The binder covers a surface of the sigma factor-binding protein Crl, from Enterobacterales, where an N-terminal helix and the loop after it lie beside strands bearing nonpolar side chains. Charged residues border this patch, and the binder, a 94-residue minibinder, meets it with its second and third helices.

Target sequence: MALANDYSNGRYLKKFAALGPYLREKQCLDGCYFFDSLAVCVNANVTPEKREFWGWWMMLSPNDDGFEYLYHLGMYNSHGSWQAKVLKDSVAIDSIEKNLKSFHQSLSKQLSDLELNFYPSAQMAEFKLELSA

Starting design: SIEDLDVVSLESLRFHRALVEEIEEELRTVTDEEDRAFLEYARIRLRDLMEALEEATTDEEREVLRIAFRAFMKAIRERGYGELLERAYARFRQ

Predicted structure:
């Protein structure tokens, strides 16, 4: 059995890839699925290689009857890694919230069509952005 | 046409490289901050997909990537940048 990223392979990977450019296929492991999106450039005056972005990432984790979700907000740094950060720029917050609501609605509908439940992780109690339309 | 392109063939890497170049060219002149963020994201995403394609070893992996490339291209068109796809395709055919 191939161990790298293989638990998510074939069952939902194609359906989640079809939702848009959000799924990071190489980071989907052990039945978990990883999504992200970039919303706003932090500083457009640096060279493209050094640009960083405010955005979000999230993990779907399997449970007995569907998936738990956990979203994070932060900065995608110039090394290609996410850093959790408190975001205070209202324009960036609005852009992220719009994108997140749209993605969350699409994913929720897809899981509903598959007759899978979709629950917030307990850690979502600290999450402040509105996810419902 | 682009619709007939096998986006996960080895030959398709020429198309994807041309598309990276078209995105980079557009980034040189874009002034809208939301458009800039989208194009920067598109460049990052496209390079990640190309790397994954080069590393793919099974037909199943390539089928997932075909879906992902098509969803990516759809996002480009829906954002109003379909011309980049057409220019990349024209370069690919040369």
């Amino acid at each position: 059995m191939a161990l790298a990223n293989d638990y998510s392979n074939g069952r939902y990977l194609k359906k989640f890839a079809a939702l848009g450019p959000y799924l990071r296929e190489k980071q989907c492991l052990d039945g978990c699925y990883f999504f992200d999106s970039l919303a706003v450039c932090v500083n457009a005056n640096v060279t493209p290689e050094k640009r960083e972005f405010w955005g979000w990432w999230m993990m779907l984790s399997p449970n007995d009857d569907g998936f738990e979700y956990l979203y994070h907000l932060g900065m995608y740094n110039s090394h290609g890694s996410w850093q959790a950060k408190v975001l205070k720029d209202s324009v960036a917050i609005d852009s992220i919230e719009k994108n997140l609501k749209s993605f969350h609605q699409s994913l929720s509908k897809q899981l509903s069509d598959l007759e899978l439940n979709f629950y917030p992780s307990a850690q979502m109690a600290e999450f402040k952005l509105e996810l419902s339309a | 046409s682009i619709e007939d392109l096998d986006v996960v063939s080895l030959e398709s890497l020429r198309f994807h490289r041309a598309l990276v170049e078209e995105i980079e060219e557009e980034l040189r002149t874009v002034t809208d901050e939301e458009d800039r963020a989208f194009l920067e994201y598109a460049r990052i995403r496209l390079r990640d997909l190309m790397e994954a394609l080069e590393e793919a070893t099974t037909d199943e992996e390539r089928e997932v990537l075909r879906i992902a490339f098509r969803a990516f291209m759809k996002a480009i068109r829906e954002r109003g940048y379909g011309e980049l796809l057409e220019r990349a395709y024209a370069r690919f055919r040369q």

Every structure and binding outcome described here is computed rather than measured. Each variant is made from, and compared with, the current lead, initially the starting design, and its mutations are carried forward only if it becomes the lead.

Here E33L, in helix 2, is examined. Predicted binding is enhanced, and the variant becomes the current lead. Glu33 has no stable contact with Crl, whereas Leu33 forms a backbone-to-backbone hydrogen bond with target Cys41. Nearby, binder Glu34 gains contact with target Val40 and Ser95, and binder Ala37 with target Leu38. Since the new bond involves no side chain, leucine may help by seating this end of the helix against the strand.

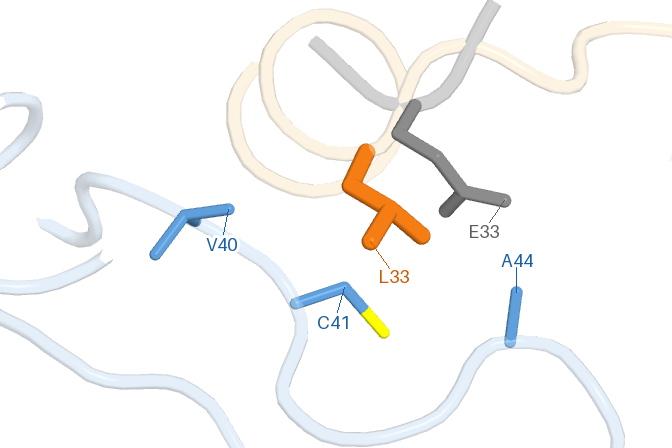
E33L beside target Val40, Cys41 and Ala44, with the old side chain gray, the new one orange and target residues blue. Here and below, any dashes link polar atoms that lie close in one sampled model; only those that persist from model to model count as bonds in the text.

With E61D in place, the binder appears to match the current lead in predicted binding. Neither acid engages Crl steadily from this helix 3 position, consistent with a shortening that matters little. Glu61 stays.

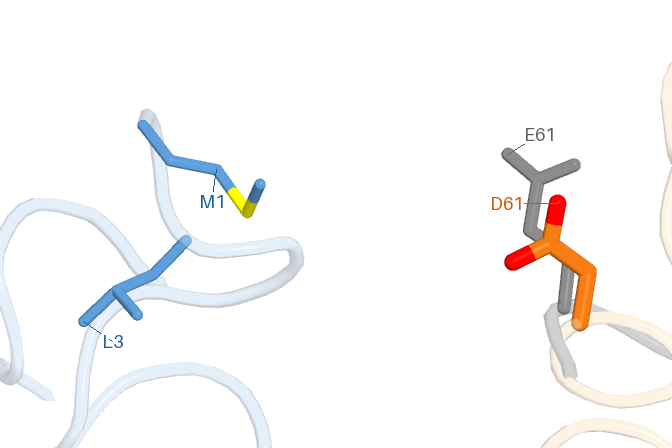
E61D with target Met1 and Leu3.

E34Q together with E40D is predicted to impair binding. Binder Glu34 rests against target Val40, hydrogen-bonds to Ser95 and forms a salt bridge with Lys98, while neutral Gln34 only grazes Ala39 and Ser95. At binder position 40, aspartate preserves both the salt bridge to target Arg51 and the contact with Phe53. The backbone bond to target Cys41 is lost. Position 34 seems the likelier cause, although the pair does not separate the two mutations.

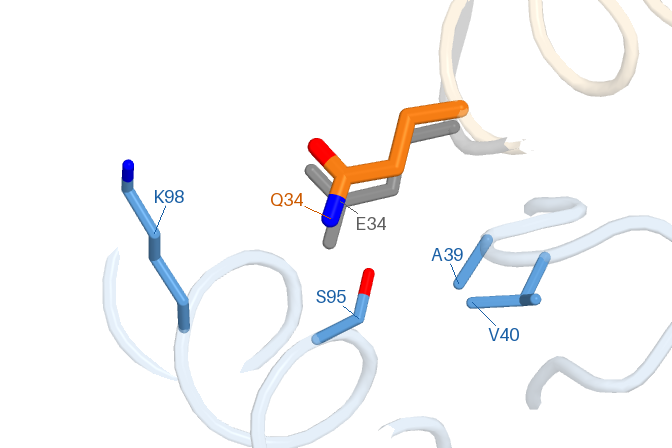
E34Q with target Ala39, Val40, Ser95 and Lys98.

For Y41V, in short, the prediction is far worse binding. Binder Tyr41 lies across target Pro21, Asp36, Ser37 and Leu38, hydrogen-bonding to the backbone of the first two and to the Asp36 side chain. Valine touches only target Leu38 and Phe53, and the hydrogen bonds to Cys41 and Ser95 also disappear. A short side chain without a hydroxyl presumably cannot bridge the target's loop and strand.

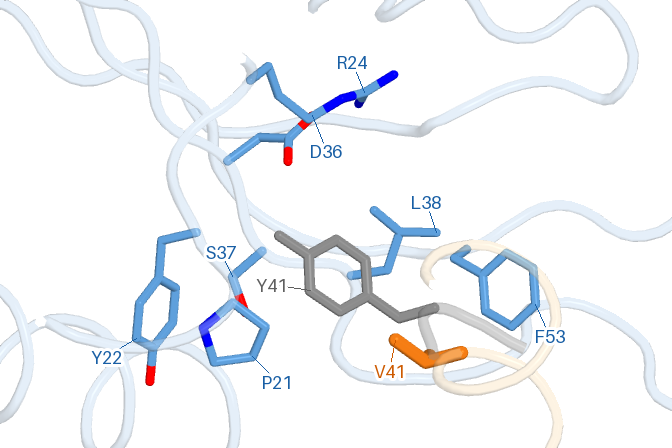
Y41V with target Pro21, Asp36, Ser37, Leu38 and Phe53.

E34D is expected to render the binder less potent at binding Crl. Aspartate keeps the charge but loses the glutamate's contacts with target Val40, Ser95 and Lys98, and the backbone bond to Cys41 goes too. This single mutation suggests that negative charge is insufficient without the reach of glutamate's extra methylene.

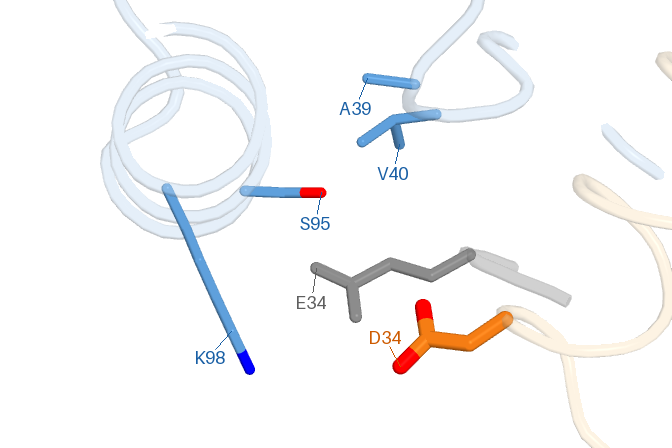
E34D with target Val40, Ser95 and Lys98.

Next A37I is examined, and predicted binding is greatly diminished. Binder Ala37 nestles among target Leu38, Val40 and Phe53, but the larger isoleucine contacts only Val40. The hydrogen bonds from binder Leu33 and Glu34 to target Cys41 and Ser95 are lost. Although the site is nonpolar, extra bulk probably pushes this part of the helix off the strand.

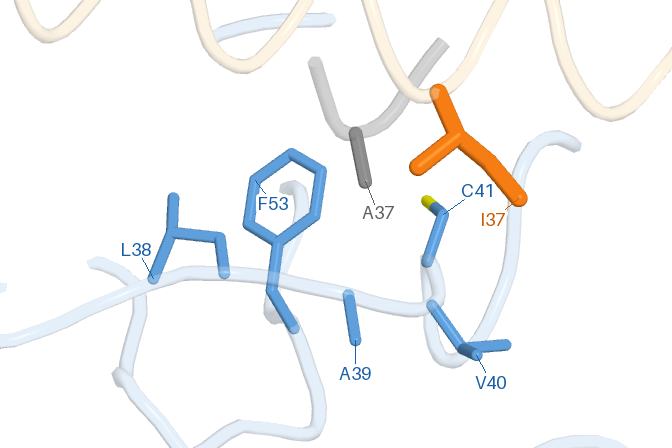
A37I with target Leu38, Val40, Cys41 and Phe53.

With Y41H and A71Q in place, the binder is predicted to underperform the current lead. His41 still touches target Ser37 and Leu38 but makes none of the tyrosine's hydrogen bonds. In helix 3, Gln71 retains the alanine's contacts with target Ala18 and Gly20 and adds a hydrogen bond to the Ala18 backbone. Binder Glu34 also parts from target Val40 and Ser95. Losing tyrosine is a plausible cause, given Y41V, but a contribution from glutamine cannot be excluded.

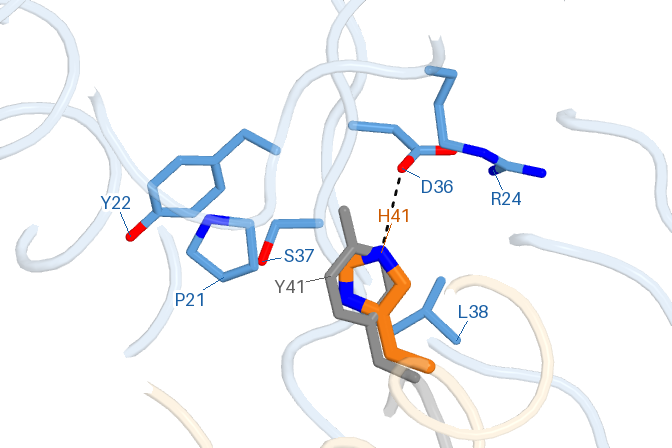
Y41H with target Pro21, Asp36, Ser37 and Leu38.

R43V with A71L is computed to be a probable impairment. Binder Arg43 only brushes target Pro48, and valine has no lasting contact there. Leu71 meets target Ala18 and Gly20, as alanine does. Farther away, binder Glu34 loses its salt bridge to target Lys98 and its packing against Val40 and Ser95. The local contacts do not explain the decline, and neither mutation can be blamed alone.

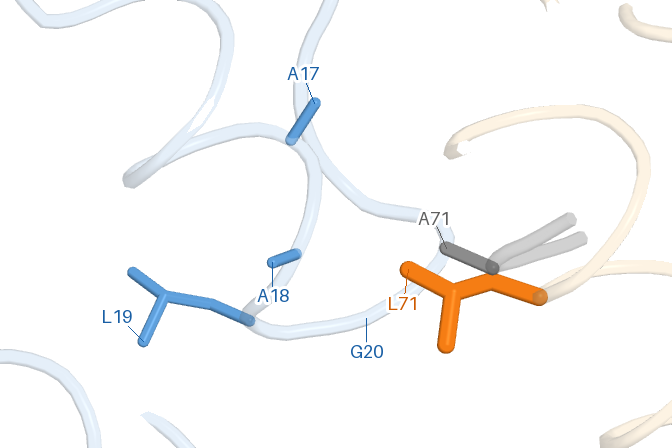
A71L with target Ala17, Ala18, Leu19 and Gly20.

For A52M, the prediction is far better binding, and this variant becomes the current lead. Binder Ala52 makes no consistent contact, whereas methionine extends from helix 2 to target Glu25 and Lys26. Binder Ala37 also gains contact with target Ala39. Charged side chains have nonpolar stems, and a long, flexible methionine may bury these, enlarging the interface along the loop.

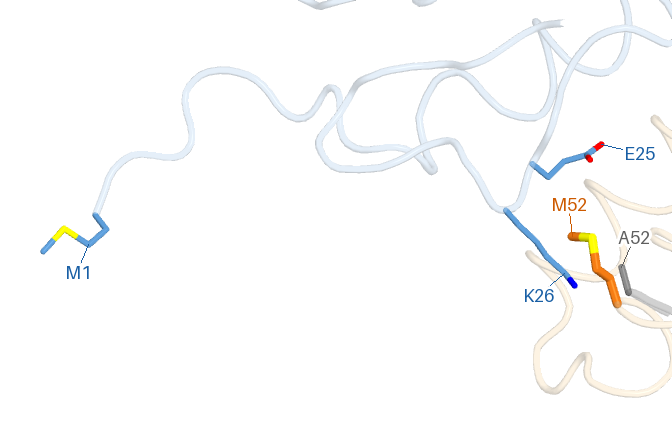
A52M with target Met1, Glu25 and Lys26.

Together, E60Q and E63D render the binder less potent in the prediction. Binder Glu60 forms a salt bridge with target Lys14, which glutamine gives up. Asp63 stays against that lysine and gains a salt bridge of its own, while binder Leu33 loses contact with target Ala44. The relocated ion pair may be a poor substitute for the original, though the two mutations' effects are not separated.

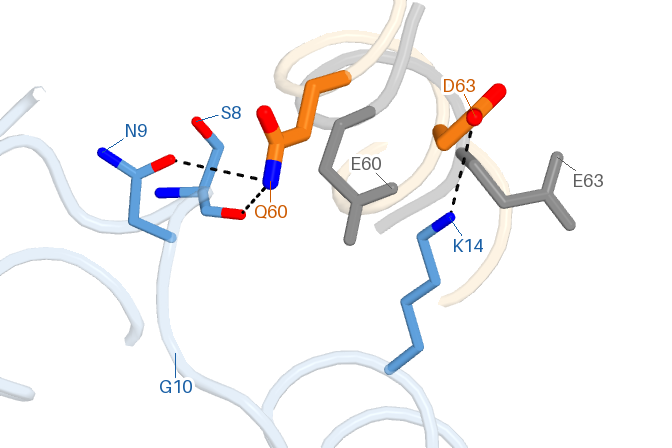
E60Q and E63D with target Ser8, Asn9, Gly10 and Lys14.

When I67T is examined, modelled binding is essentially unaffected. Threonine occupies the isoleucine's place against target Lys14, Ala17 and Ala18, and the salt bridge to Lys14 passes from binder Glu60 to Glu63. The site seems to tolerate a smaller, more polar branched residue, but the lead keeps Ile67.

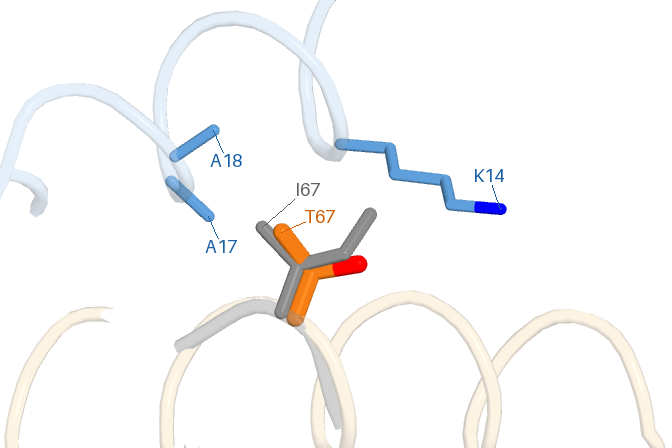
I67T with target Lys14, Ala17 and Ala18.

Carrying E34K, the binder is expected to bind less well than the current lead. Lysine still touches target Val40 but forfeits the hydrogen bond to Ser95 and the salt bridge to Lys98. Binder Tyr41 also loses packing against target Pro21 and Ser37. Read alongside the glutamine and aspartate variants, this suggests that the position needs both length and negative charge.

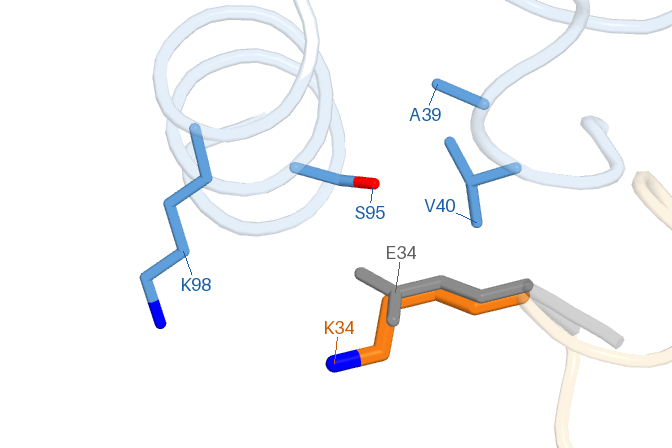
E34K with target Val40, Ser95 and Lys98.

D48E with F72V is a predicted improvement, and both mutations enter the current lead. Binder Glu48 maintains the aspartate's salt bridge to target Arg24 and also reaches Lys26. Val72 sits against target Pro21, as phenylalanine does, and binder Tyr41 gains contact with target Tyr22. The longer acid may suit these basic loop residues, or the smaller valine may ease the fit, but the gain can be assigned only to the pair.

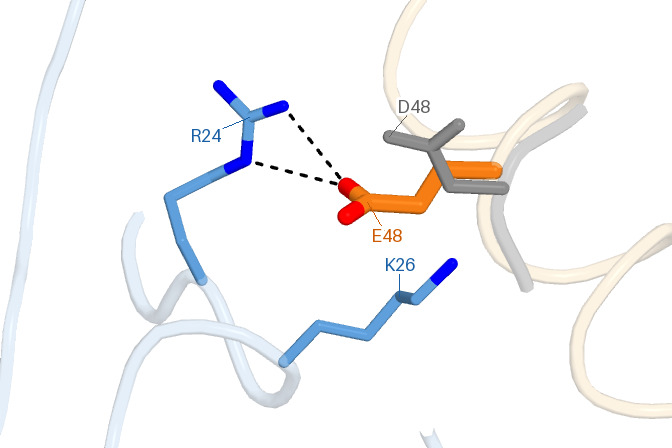
D48E with target Arg24 and Lys26.

For L65F, in brief, no change in binding is predicted. Binder Leu65 only skims target Tyr7, and phenylalanine finds no steady partner, so the ring appears to add nothing to the interface. Leu65 is retained.

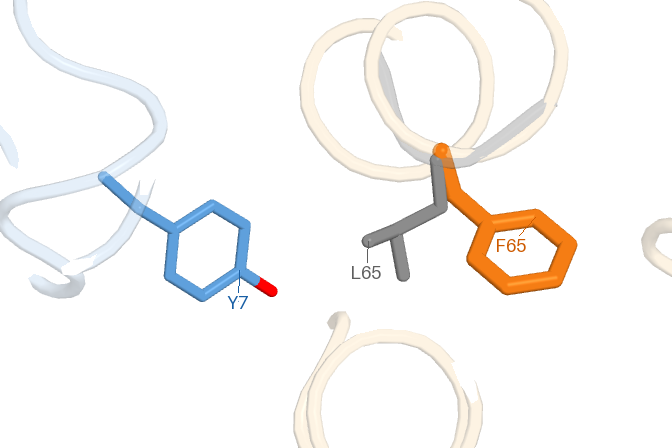
L65F with target Tyr7.

A37L leaves the binder with much weaker predicted binding. Leucine touches target Ala39, Val40 and Cys41 but surrenders the alanine's contacts with Leu38 and Phe53, and binder Leu33 loses both its backbone bond and its packing with target Cys41. That leucine fares as poorly as isoleucine points to size, rather than branching pattern, as the difficulty.

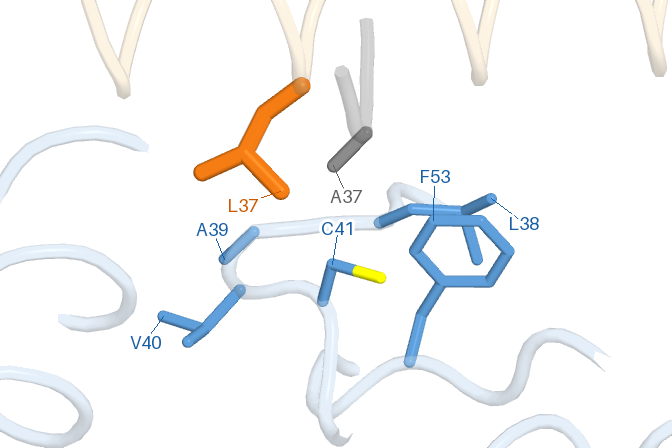
A37L with target Leu38, Ala39, Val40, Cys41 and Phe53.

Here E61H is examined, and computed binding is about the same. In the current lead, binder Glu61 lies against target Tyr7. Histidine keeps this contact and adds a hydrogen bond to target Asp6, perhaps too exposed to water to be worth much. The mutation is not kept.

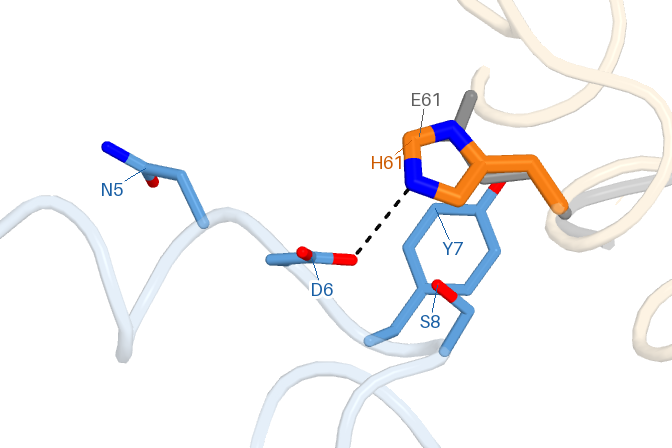
E61H with target Asp6 and Tyr7.

With E63A in place, the binder is predicted to match the current lead, which therefore stands. Glutamate and alanine both make only marginal contact with target Lys14, so this side chain seems dispensable here.

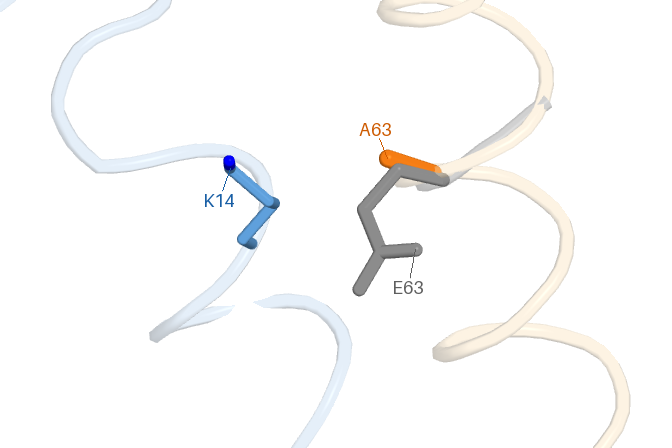
E63A with target Lys14.

The best design overall carries E33L, D48E, A52M and F72V. It is predicted to bind far better than the starting design, and its interface is modelled with confidence.

Final sequence: SIEDLDVVSLESLRFHRALVEEIEEELRTVTDLEDRAFLEYARIRLRELMEMLEEATTDEEREVLRIAFRAVMKAIRERGYGELLERAYARFRQ

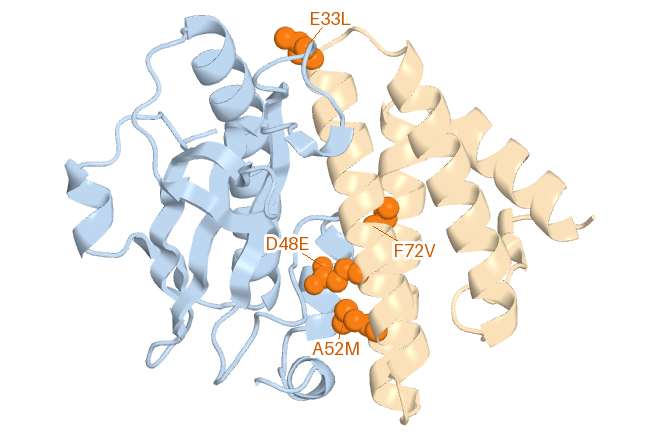
The final complex, with Crl pale blue, the binder pale orange and side chains that differ from the start as orange spheres.

The predictions favor a binder whose second helix sits closely against the strands and loop of Crl. They prefer a small alanine at position 37 against target Leu38, Val40 and Phe53, a tyrosine at 41 bridging target Pro21 and Asp36, and a glutamate at 34 reaching target Ser95 and Lys98. Nonpolar residues extend this core at either end, with binder Leu33 beside target Cys41 and binder Met52 against target Tyr7 and Lys26. Binder Glu48 and Val72, facing target Arg24 and Pro21 respectively, are favored as a pair. Helix 3 tolerates the single mutations tried at 61, 63, 65 and 67, although an acid at 60 may be worth keeping for target Lys14. The predictions argue most strongly against adding bulk at 37 or trading the tyrosine at 41 for a small side chain, and also against shortening the acid at 34 or reversing its charge.